# Reshaping a nanobody against 4-carboxymuconolactone decarboxylase

A tryptophan sits among glutamates on a helical face of 4-carboxymuconolactone decarboxylase from Methanosarcinales, a broad aromatic ring in acidic surroundings. This enzyme is our target, and the binder is a nanobody modelled against that face and its neighbouring helices. Every structure here is computed and every binding outcome is inferred from those structures, with nothing measured.

Target sequence: MKKFSDALTSFIEKYPEVWEAHEKTGNLIHTSGPLDKKTCHLIQLGMAASAQLHGAVRSHVTQAFEAGATPEEIYHTVLLTLNTVGFPKMIMTYSWVRELLERLENEEH

Starting nanobody: QVQLQESGGGSVQAGGSLRLSCVASGSINPPVRMDWYRQAPGKQRELVAGIYLNGYARYGDFVKGRFTISRDNAKNTVYLQMDSLKPEDTAVYYCAALVVYDDGDYRLYWGHGTQVTVSS

Modelled complex:
Amino acid sequence: MKKFSDALTSFIEKYPEVWEAHEKTGNLIHTSGPLDKKTCHLIQLGMAASAQLHGAVRSHVTQAFEAGATPEEIYHTVLLTLNTVGFPKMIMTYSWVRELLERLENEEH
Amino acid sequence: QVQLQESGGGSVQAGGSLRLSCVASGSINPPVRMDWYRQAPGKQRELVAGIYLNGYARYGDFVKGRFTISRDNAKNTVYLQMDSLKPEDTAVYYCAALVVYDDGDYRLYWGHGTQVTVSS
Repeated sequence: MKKFSDALTSFIEKYPEVWEAHEKTGNLIHTSGPLDKKTCHLIQLGMAASAQLHGAVRSHVTQAFEAGATPEEIYHTVLLTLNTVGFPKMIMTYSWVRELLERLENEEH
Repeated sequence: QVQLQESGGGSVQAGGSLRLSCVASGSINPPVRMDWYRQAPGKQRELVAGIYLNGYARYGDFVKGRFTISRDNAKNTVYLQMDSLKPEDTAVYYCAALVVYDDGDYRLYWGHGTQVTVSS
């Protein structure tokens, strides 16, 4: 179950114009090219893994899953990071993804 | 899973008023921002007004003081008071809610829309 963010809420309320520009940019990026929503989020999952951004990993896993990515496709994306960013980053991302997918799959029942 | 239900649409004569309401359900925290958008036939959806949890509100340029947005955070409800309505305000009006999560994720949820028709 996802938790609401008091910190992000506080940021957005403090800098609403910055947030709104960021929000608009994200929508444009996802709609300005031919890649479908699932593919975009799987790519961004790989980017989040490289940066070791736990929140971004969870966000893109969730959005890929909602866009129709299977757990197998999500795990394959994590595996692909191995020989680019190294085993320690890949396995840490794997552990975050496994925990999250177990929760998301249970919510489908 | 956040669901949005609009109400209060209908037909009025030019110069008249309508009050739209939208209730957000399925969330235990209030949405950080609630918005009204509108879409007329053949036009792109455009922002009418938005209001944050702290009460900061902003409006589309075409509003020119005719509409007022407000919210009741305890009821997760947003209102749009539309006064001095013009035929060009005829559109489907959509409620939207911005919900943010502790993993950096955010979602903009949309209602189904309510028709507003302003006749001359």

Numbering is sequential along each chain and follows no antibody scheme. At the start, the nanobody's CDR1 and CDR2 loops lie along the target from Phe4 to Glu23. CDR3 covers that tryptophan, Trp19, and reaches both the target's N-terminus and its helix from Gly55 to Glu66. Each candidate is made from, and compared with, the best design so far, which we call the reference.

## Gly104→Gln

Gly104→Gln, in CDR3, is predicted to improve binding greatly. The glycine only grazes target Leu8, whereas glutamine lies against target Leu53, Gly55 and Ala56 and hydrogen-bonds to the Gly55 backbone. With no side chain, Gly55 leaves its main chain accessible, which probably suits an amide partner.

The pose also shifts: binder Tyr106 gains target Leu8, while binder Asp102 loses its backbone hydrogen bond to target Lys3. Some of the benefit may come from this reseating. The candidate becomes the reference.

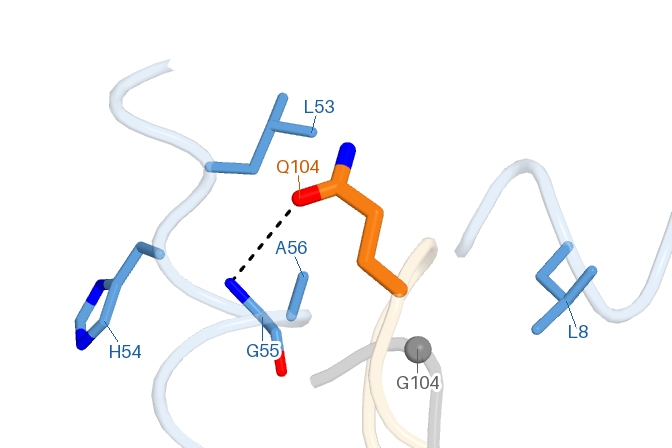
Gly104→Gln, with the old residue in gray, the new in orange, and target Leu8, Leu53, His54, Gly55 and Ala56 in blue. Dashes in these pictures mark polar contacts in a single prediction; some don't hold up in repeat predictions, and the text doesn't count them.

## Ala57→Ile

With Ala57→Ile in CDR2, expected affinity stays about the same. Neither side chain makes a lasting contact with the target, so the added hydrophobic bulk seems to have nothing to cover. The reference keeps alanine.

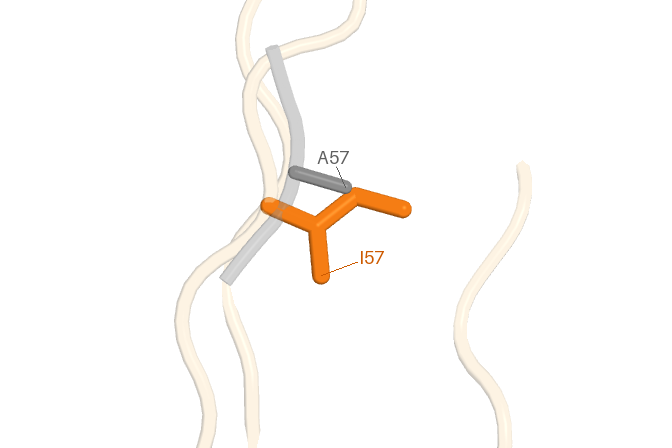
Ala57→Ile, with no target residue near enough to draw.

## Leu98→Thr and Val100→Pro

The modelled interface deteriorates sharply when CDR3 takes Leu98→Thr and Val100→Pro together. Leucine rests on target Trp19, a contact that the shorter, more polar threonine does not keep. Valine sits against target Leu8, but proline meets Ser5 instead, and the nanobody shifts.

Losing both hydrophobic contacts is a plausible cause, and proline may also constrain the loop unhelpfully. We cannot divide the blame between the mutations, and neither is kept.

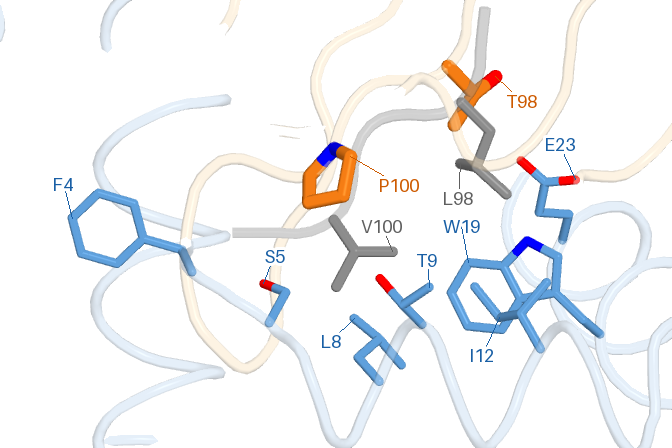
Leu98→Thr and Val100→Pro among target residues including Ser5, Leu8 and Trp19.

## Ile28→Met

Ile28→Met, in CDR1, leaves predicted binding essentially unchanged. Although the isoleucine touches target Phe4 in the starting design, it has no stable partner in the current reference, and the more flexible methionine finds none either. Isoleucine stays.

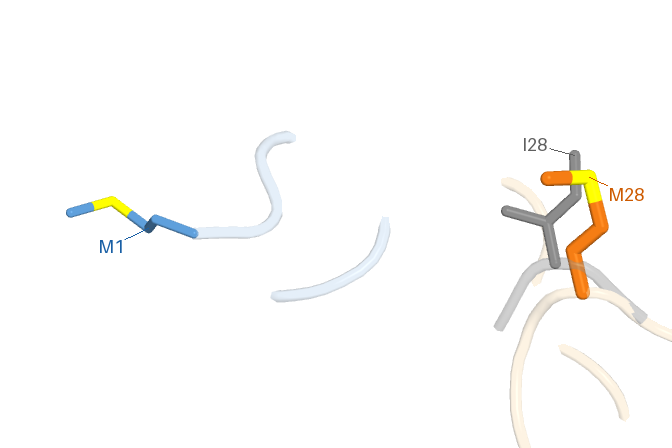
Ile28→Met near target Met1.

## Val100→Gly

Val100→Gly is expected to reduce affinity severely. The CDR3 valine leans on target Leu8, and without its side chain the nanobody cannot be placed reliably, so there are no new contacts to read. The likely costs are the missing nonpolar surface and a looser loop, since glycine allows many more conformations than valine. The mutation is dropped.

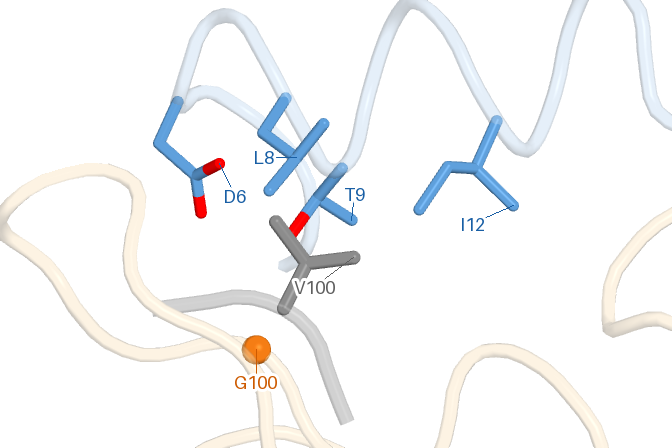
Val100→Gly beside target Asp6, Leu8, Thr9 and Ile12.

## Leu53→Ser

Changing the binder's CDR2 by Leu53→Ser makes little difference to the modelled interface. Leucine only brushes target Glu13, while the serine hydroxyl hydrogen-bonds to it. Next door, however, binder Asn54 loses its backbone hydrogen bond to the same glutamate, so gain and loss may cancel. The reference is unchanged.

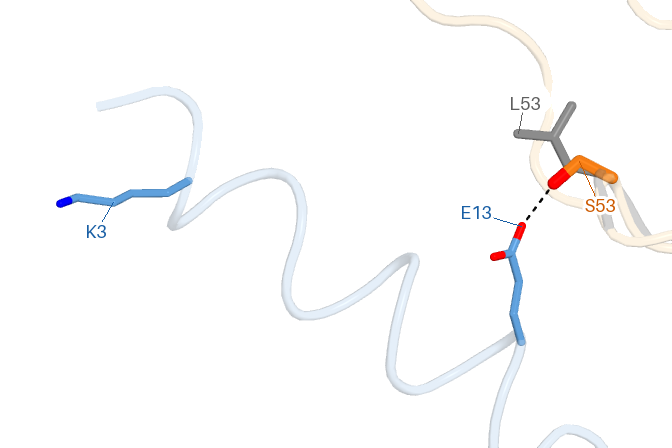
Binder Leu53→Ser with target Lys3 and Glu13.

## Arg33→Ser

In CDR1, Arg33→Ser is predicted to impair binding badly. Arginine forms a salt bridge with target Glu23, about a helical turn from Trp19. Serine has neither the charge nor the reach for that pairing, and the model settles on no trustworthy arrangement of the complex. This suggests that the bridge helps position the nanobody, and arginine is retained.

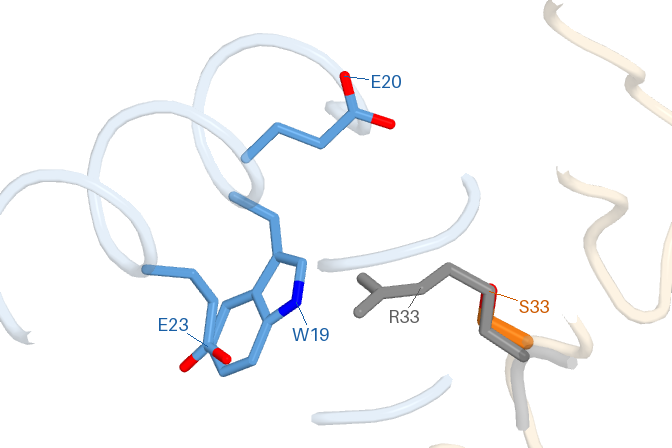
Arg33→Ser facing target Trp19, Glu20 and Glu23.

## Arg33→His

Arg33→His, at the same position, is also expected to reduce affinity greatly. Histidine still reaches target Glu23, but through a hydrogen bond in place of the salt bridge. Elsewhere, binder Tyr106 gains a hydrogen bond to target His22, and binder Val32 leaves target Glu13.

Histidine is mostly uncharged at neutral pH, so together with serine it suggests that polarity alone is insufficient here. A long, positive side chain seems to be needed, and Arg33 remains.

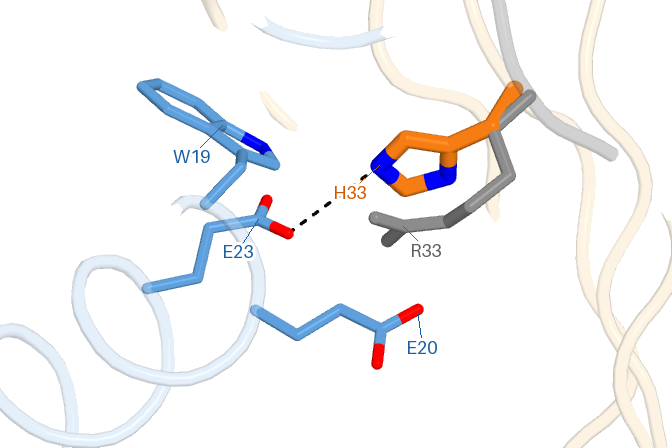
Arg33→His alongside target Trp19, Glu20 and Glu23.

## Arg58→Tyr

With Arg58→Tyr in the binder's CDR2, the modelled interface deteriorates markedly. The arginine is salt-bridged to target Glu20, which tyrosine scarcely reaches. A large neutral ring is apparently no substitute for a complementary charge on this acidic stretch of helix. The reference keeps its arginine.

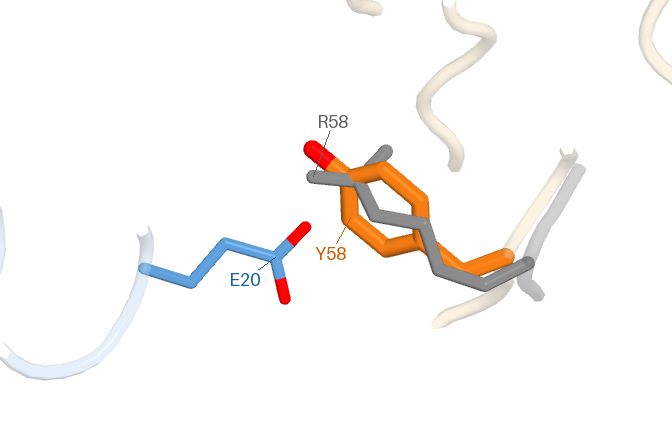
Binder Arg58→Tyr next to target Glu20.

## Leu53→Phe and Asp105→Phe

Together, Leu53→Phe in CDR2 and Asp105→Phe in CDR3 are expected to enhance affinity. Binder position 53 exchanges a marginal contact with target Glu13 for aromatic packing against target Phe4. At position 105, aspartate lies against target Gly55 and Ser59 and forms a salt bridge with the target's own Arg58. Phenylalanine instead spreads over target Arg58, Ser59 and Thr62.

An arginine offers a flat guanidinium group and an aliphatic stem, so a ring can be a reasonable partner for it. Binder Gln1 also gains target Glu107, while binder Asn54 lets go of target Glu13. Either phenylalanine could account for the benefit, and both enter the new reference.

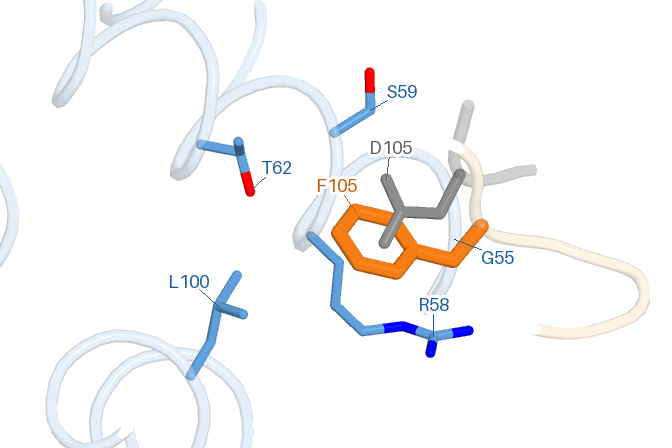
Asp105→Phe with target residues including Gly55, Arg58, Ser59 and Thr62.

## Val100→Asn

Val100→Asn is predicted to impair binding substantially. Asparagine gives up target Leu8 and hydrogen-bonds to target Asp6. The pose shifts, and binder Leu98 comes off target Trp19, so the new polar contact appears to be poor compensation for the hydrophobic ones lost. Read alongside glycine and, less directly, proline, this points to a need for valine's branched, nonpolar shape in this part of CDR3. Valine is kept.

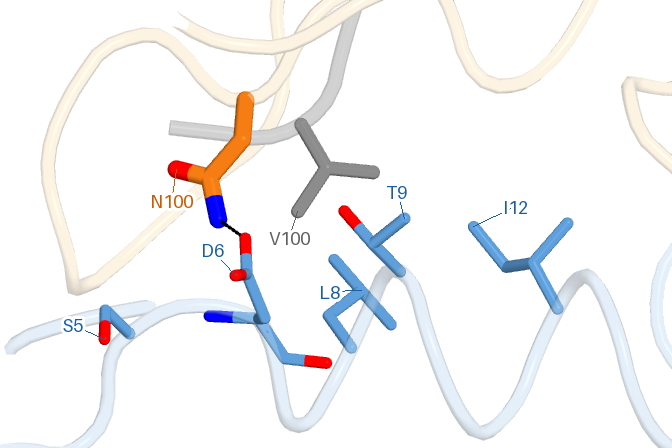
Val100→Asn amid target Ser5, Asp6, Leu8, Thr9 and Ile12.

## Arg58→Pro and Asp102→Glu

Pairing Arg58→Pro in CDR2 with Asp102→Glu in CDR3 is expected to reduce affinity. Proline still touches target Glu20 but cannot form a salt bridge. Binder Asp102 pairs with target Arg58 in the reference, whereas glutamate, with the same charge and one more methylene, only skims target Ser5 and Arg58.

Binder Arg33 picks up a bridge to target Glu20, which may cushion the loss. Either mutation could be responsible for the decline, and neither goes forward.

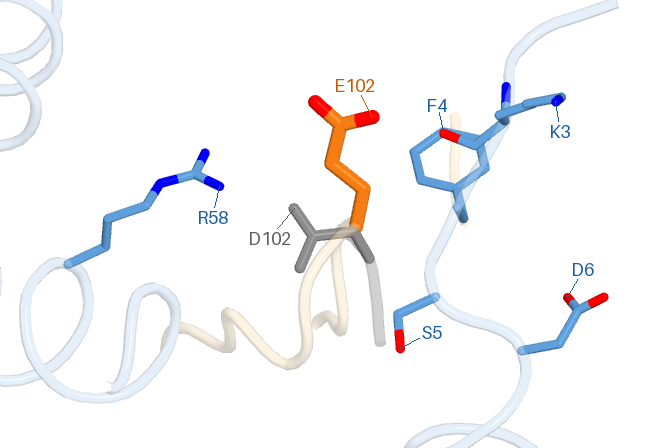
Asp102→Glu near target Lys3, Phe4, Ser5, Asp6 and Arg58.

## Phe53→Pro

The modelled interface deteriorates steeply with Phe53→Pro in CDR2. The aromatic contact with target Phe4 disappears, leaving proline at the very edge of target Glu13. Leucine and serine also lack that contact and fare about equally in an earlier reference, so the position has some tolerance. Proline may add a backbone penalty to the loss of the ring, which means this result cannot tell us what phenylalanine alone is worth. Phe53 stays.

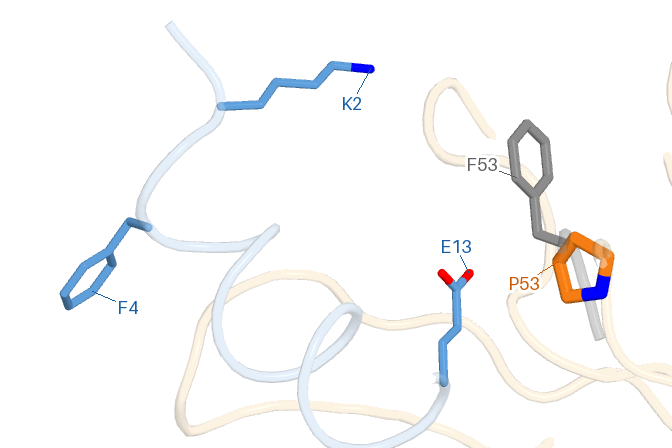
Phe53→Pro with target Lys2, Phe4 and Glu13.

## Pro30→Leu

Predicted binding holds about level after Pro30→Leu in CDR1. Leucine settles against target Phe4, which proline only just reaches. Other contacts rearrange, with binder Tyr52 losing its packing against target Glu20 and binder Asp103 leaving target Asp6, perhaps offsetting the local gain. The mutation is not carried forward.

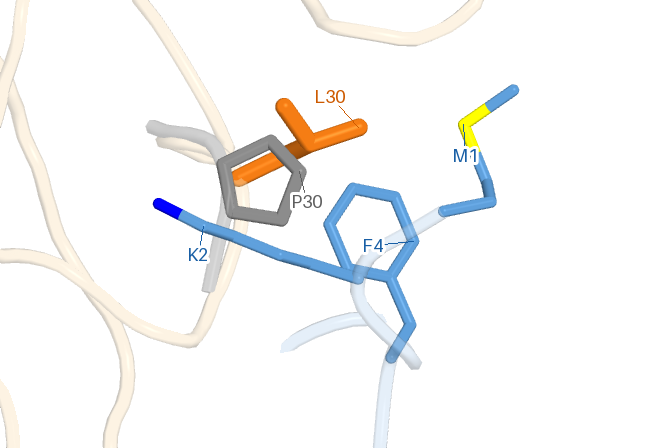
Pro30→Leu beside target Met1, Lys2 and Phe4.

## Gln104→Tyr and Phe105→Asp

The adjacent CDR3 mutations Gln104→Tyr and Phe105→Asp are predicted to impair binding. Tyrosine covers target Leu53, Gly55 and Ala56 but lacks glutamine's hydrogen bond to the Gly55 backbone. The restored aspartate regains its salt bridge with target Arg58, while binder Asp102 loses its own, as though the carboxylates compete. The phenylalanine's contact with target Thr62 goes too.

The result is consistent with a useful amide at 104, a useful ring at 105, or both. The reference retains both.

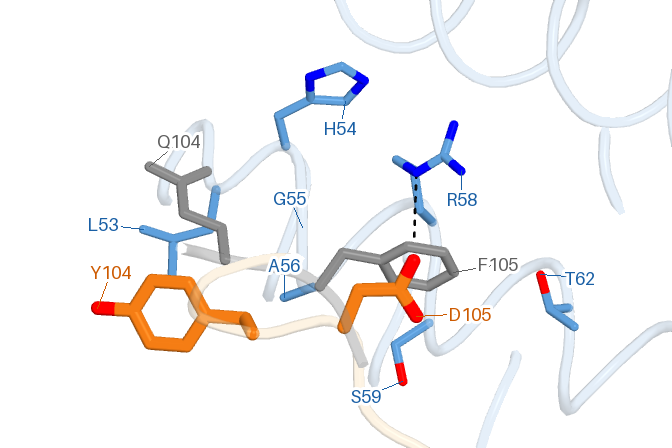
Gln104→Tyr and Phe105→Asp along target residues including Leu53, Gly55, Arg58 and Thr62.

## Val32→Ala

Trimming CDR1 with Val32→Ala is expected to reduce affinity. Valine nestles against target Ile12 and Glu13, and alanine keeps neither contact, presumably because a methyl group is too short. Changes extend to CDR3, where Gln104 gains some packing but loses its hydrogen bond to target Gly55, so the cost may not be purely local. Valine remains.

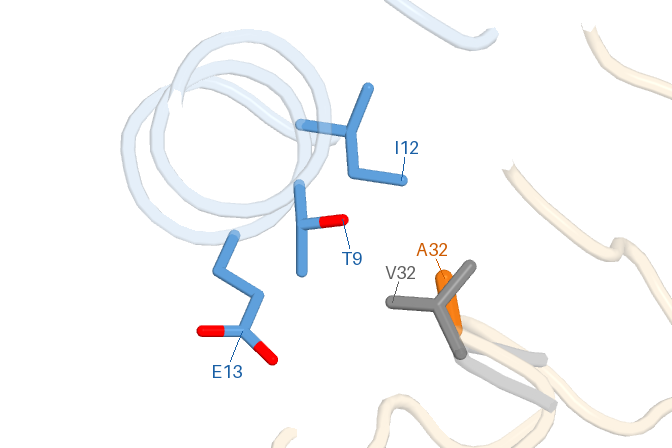
Val32→Ala opposite target Thr9, Ile12 and Glu13.

## Leu108→Ile

With Leu108→Ile, late in CDR3, the modelled interface improves. Leucine has no persistent target contact, and isoleucine makes only a glancing one with target Glu23. Meanwhile binder Val32 moves from target Glu13 to Thr9, and binder Asn54 regains Glu13. These small changes do not clearly explain the gain, although the β-branched side chain might help set the loop's shape. The candidate becomes the reference.

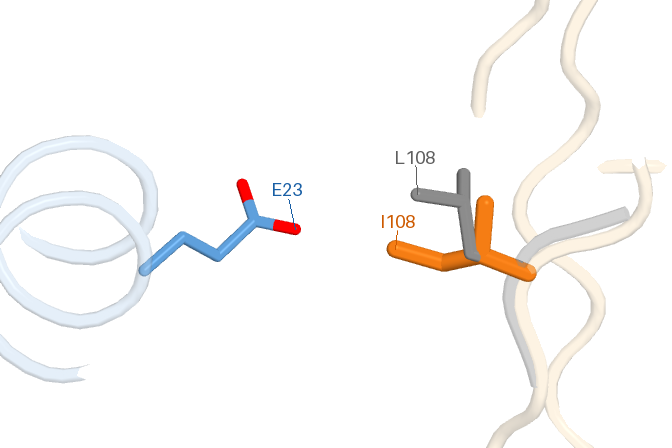
Leu108→Ile near target Glu23.

## The design with Leu53→Phe, Gly104→Gln, Asp105→Phe and Leu108→Ile

The best design overall carries these four mutations, which together are predicted to improve binding greatly over the starting nanobody. Its interface is modelled with confidence.

Final nanobody: QVQLQESGGGSVQAGGSLRLSCVASGSINPPVRMDWYRQAPGKQRELVAGIYFNGYARYGDFVKGRFTISRDNAKNTVYLQMDSLKPEDTAVYYCAALVVYDDQFYRIYWGHGTQVTVSS

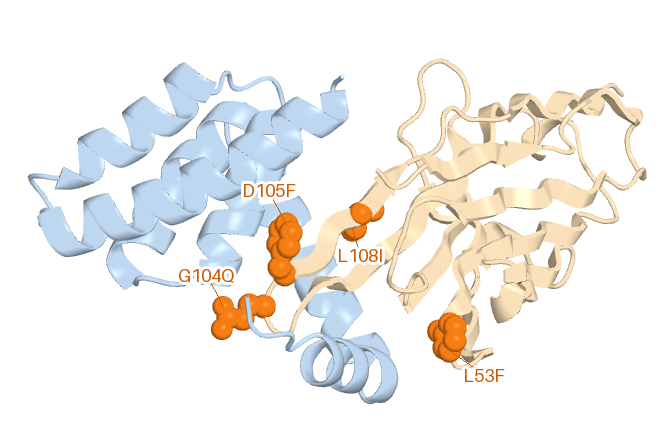
The whole final complex, with the target in pale blue, the binder in pale orange, and side chains that differ from the start as orange spheres.

## What this target wants from a binder

Along the acidic helix, the predictions favor long, positive side chains: binder Arg33 against target Glu23 and binder Arg58 against target Glu20. Beside them they favor aliphatic packing, with Val100 on target Leu8 and Val32 near target Thr9 and Ile12. Binder Leu98 covers target Trp19, though it is only ever changed as part of a pair. Binder Tyr52, Tyr56, Tyr106 and Arg107 also line the final interface, but their importance is untested.

On the helix around target Gly55, the favored residue at binder position 104 is glutamine, whose amide can reach exposed backbone. Phenylalanines at 53 and 105 are favored jointly, though only Phe105 keeps a steady contact in the final model, against target Arg58 and Ser59. Binder Asp102 supplies that arginine's countercharge. Isoleucine is preferred at 108, for reasons the contacts leave open.

The predictions argue against neutral replacements for binder Arg33 or Arg58, shrinking Val32 or Val100, making position 100 polar, and putting proline at 53. They show no reward for the changes at 28 and 57, which lie off the interface, and they disfavor a new hydrogen bond when it comes at the price of the Glu23 salt bridge or the hydrophobic contact with target Leu8.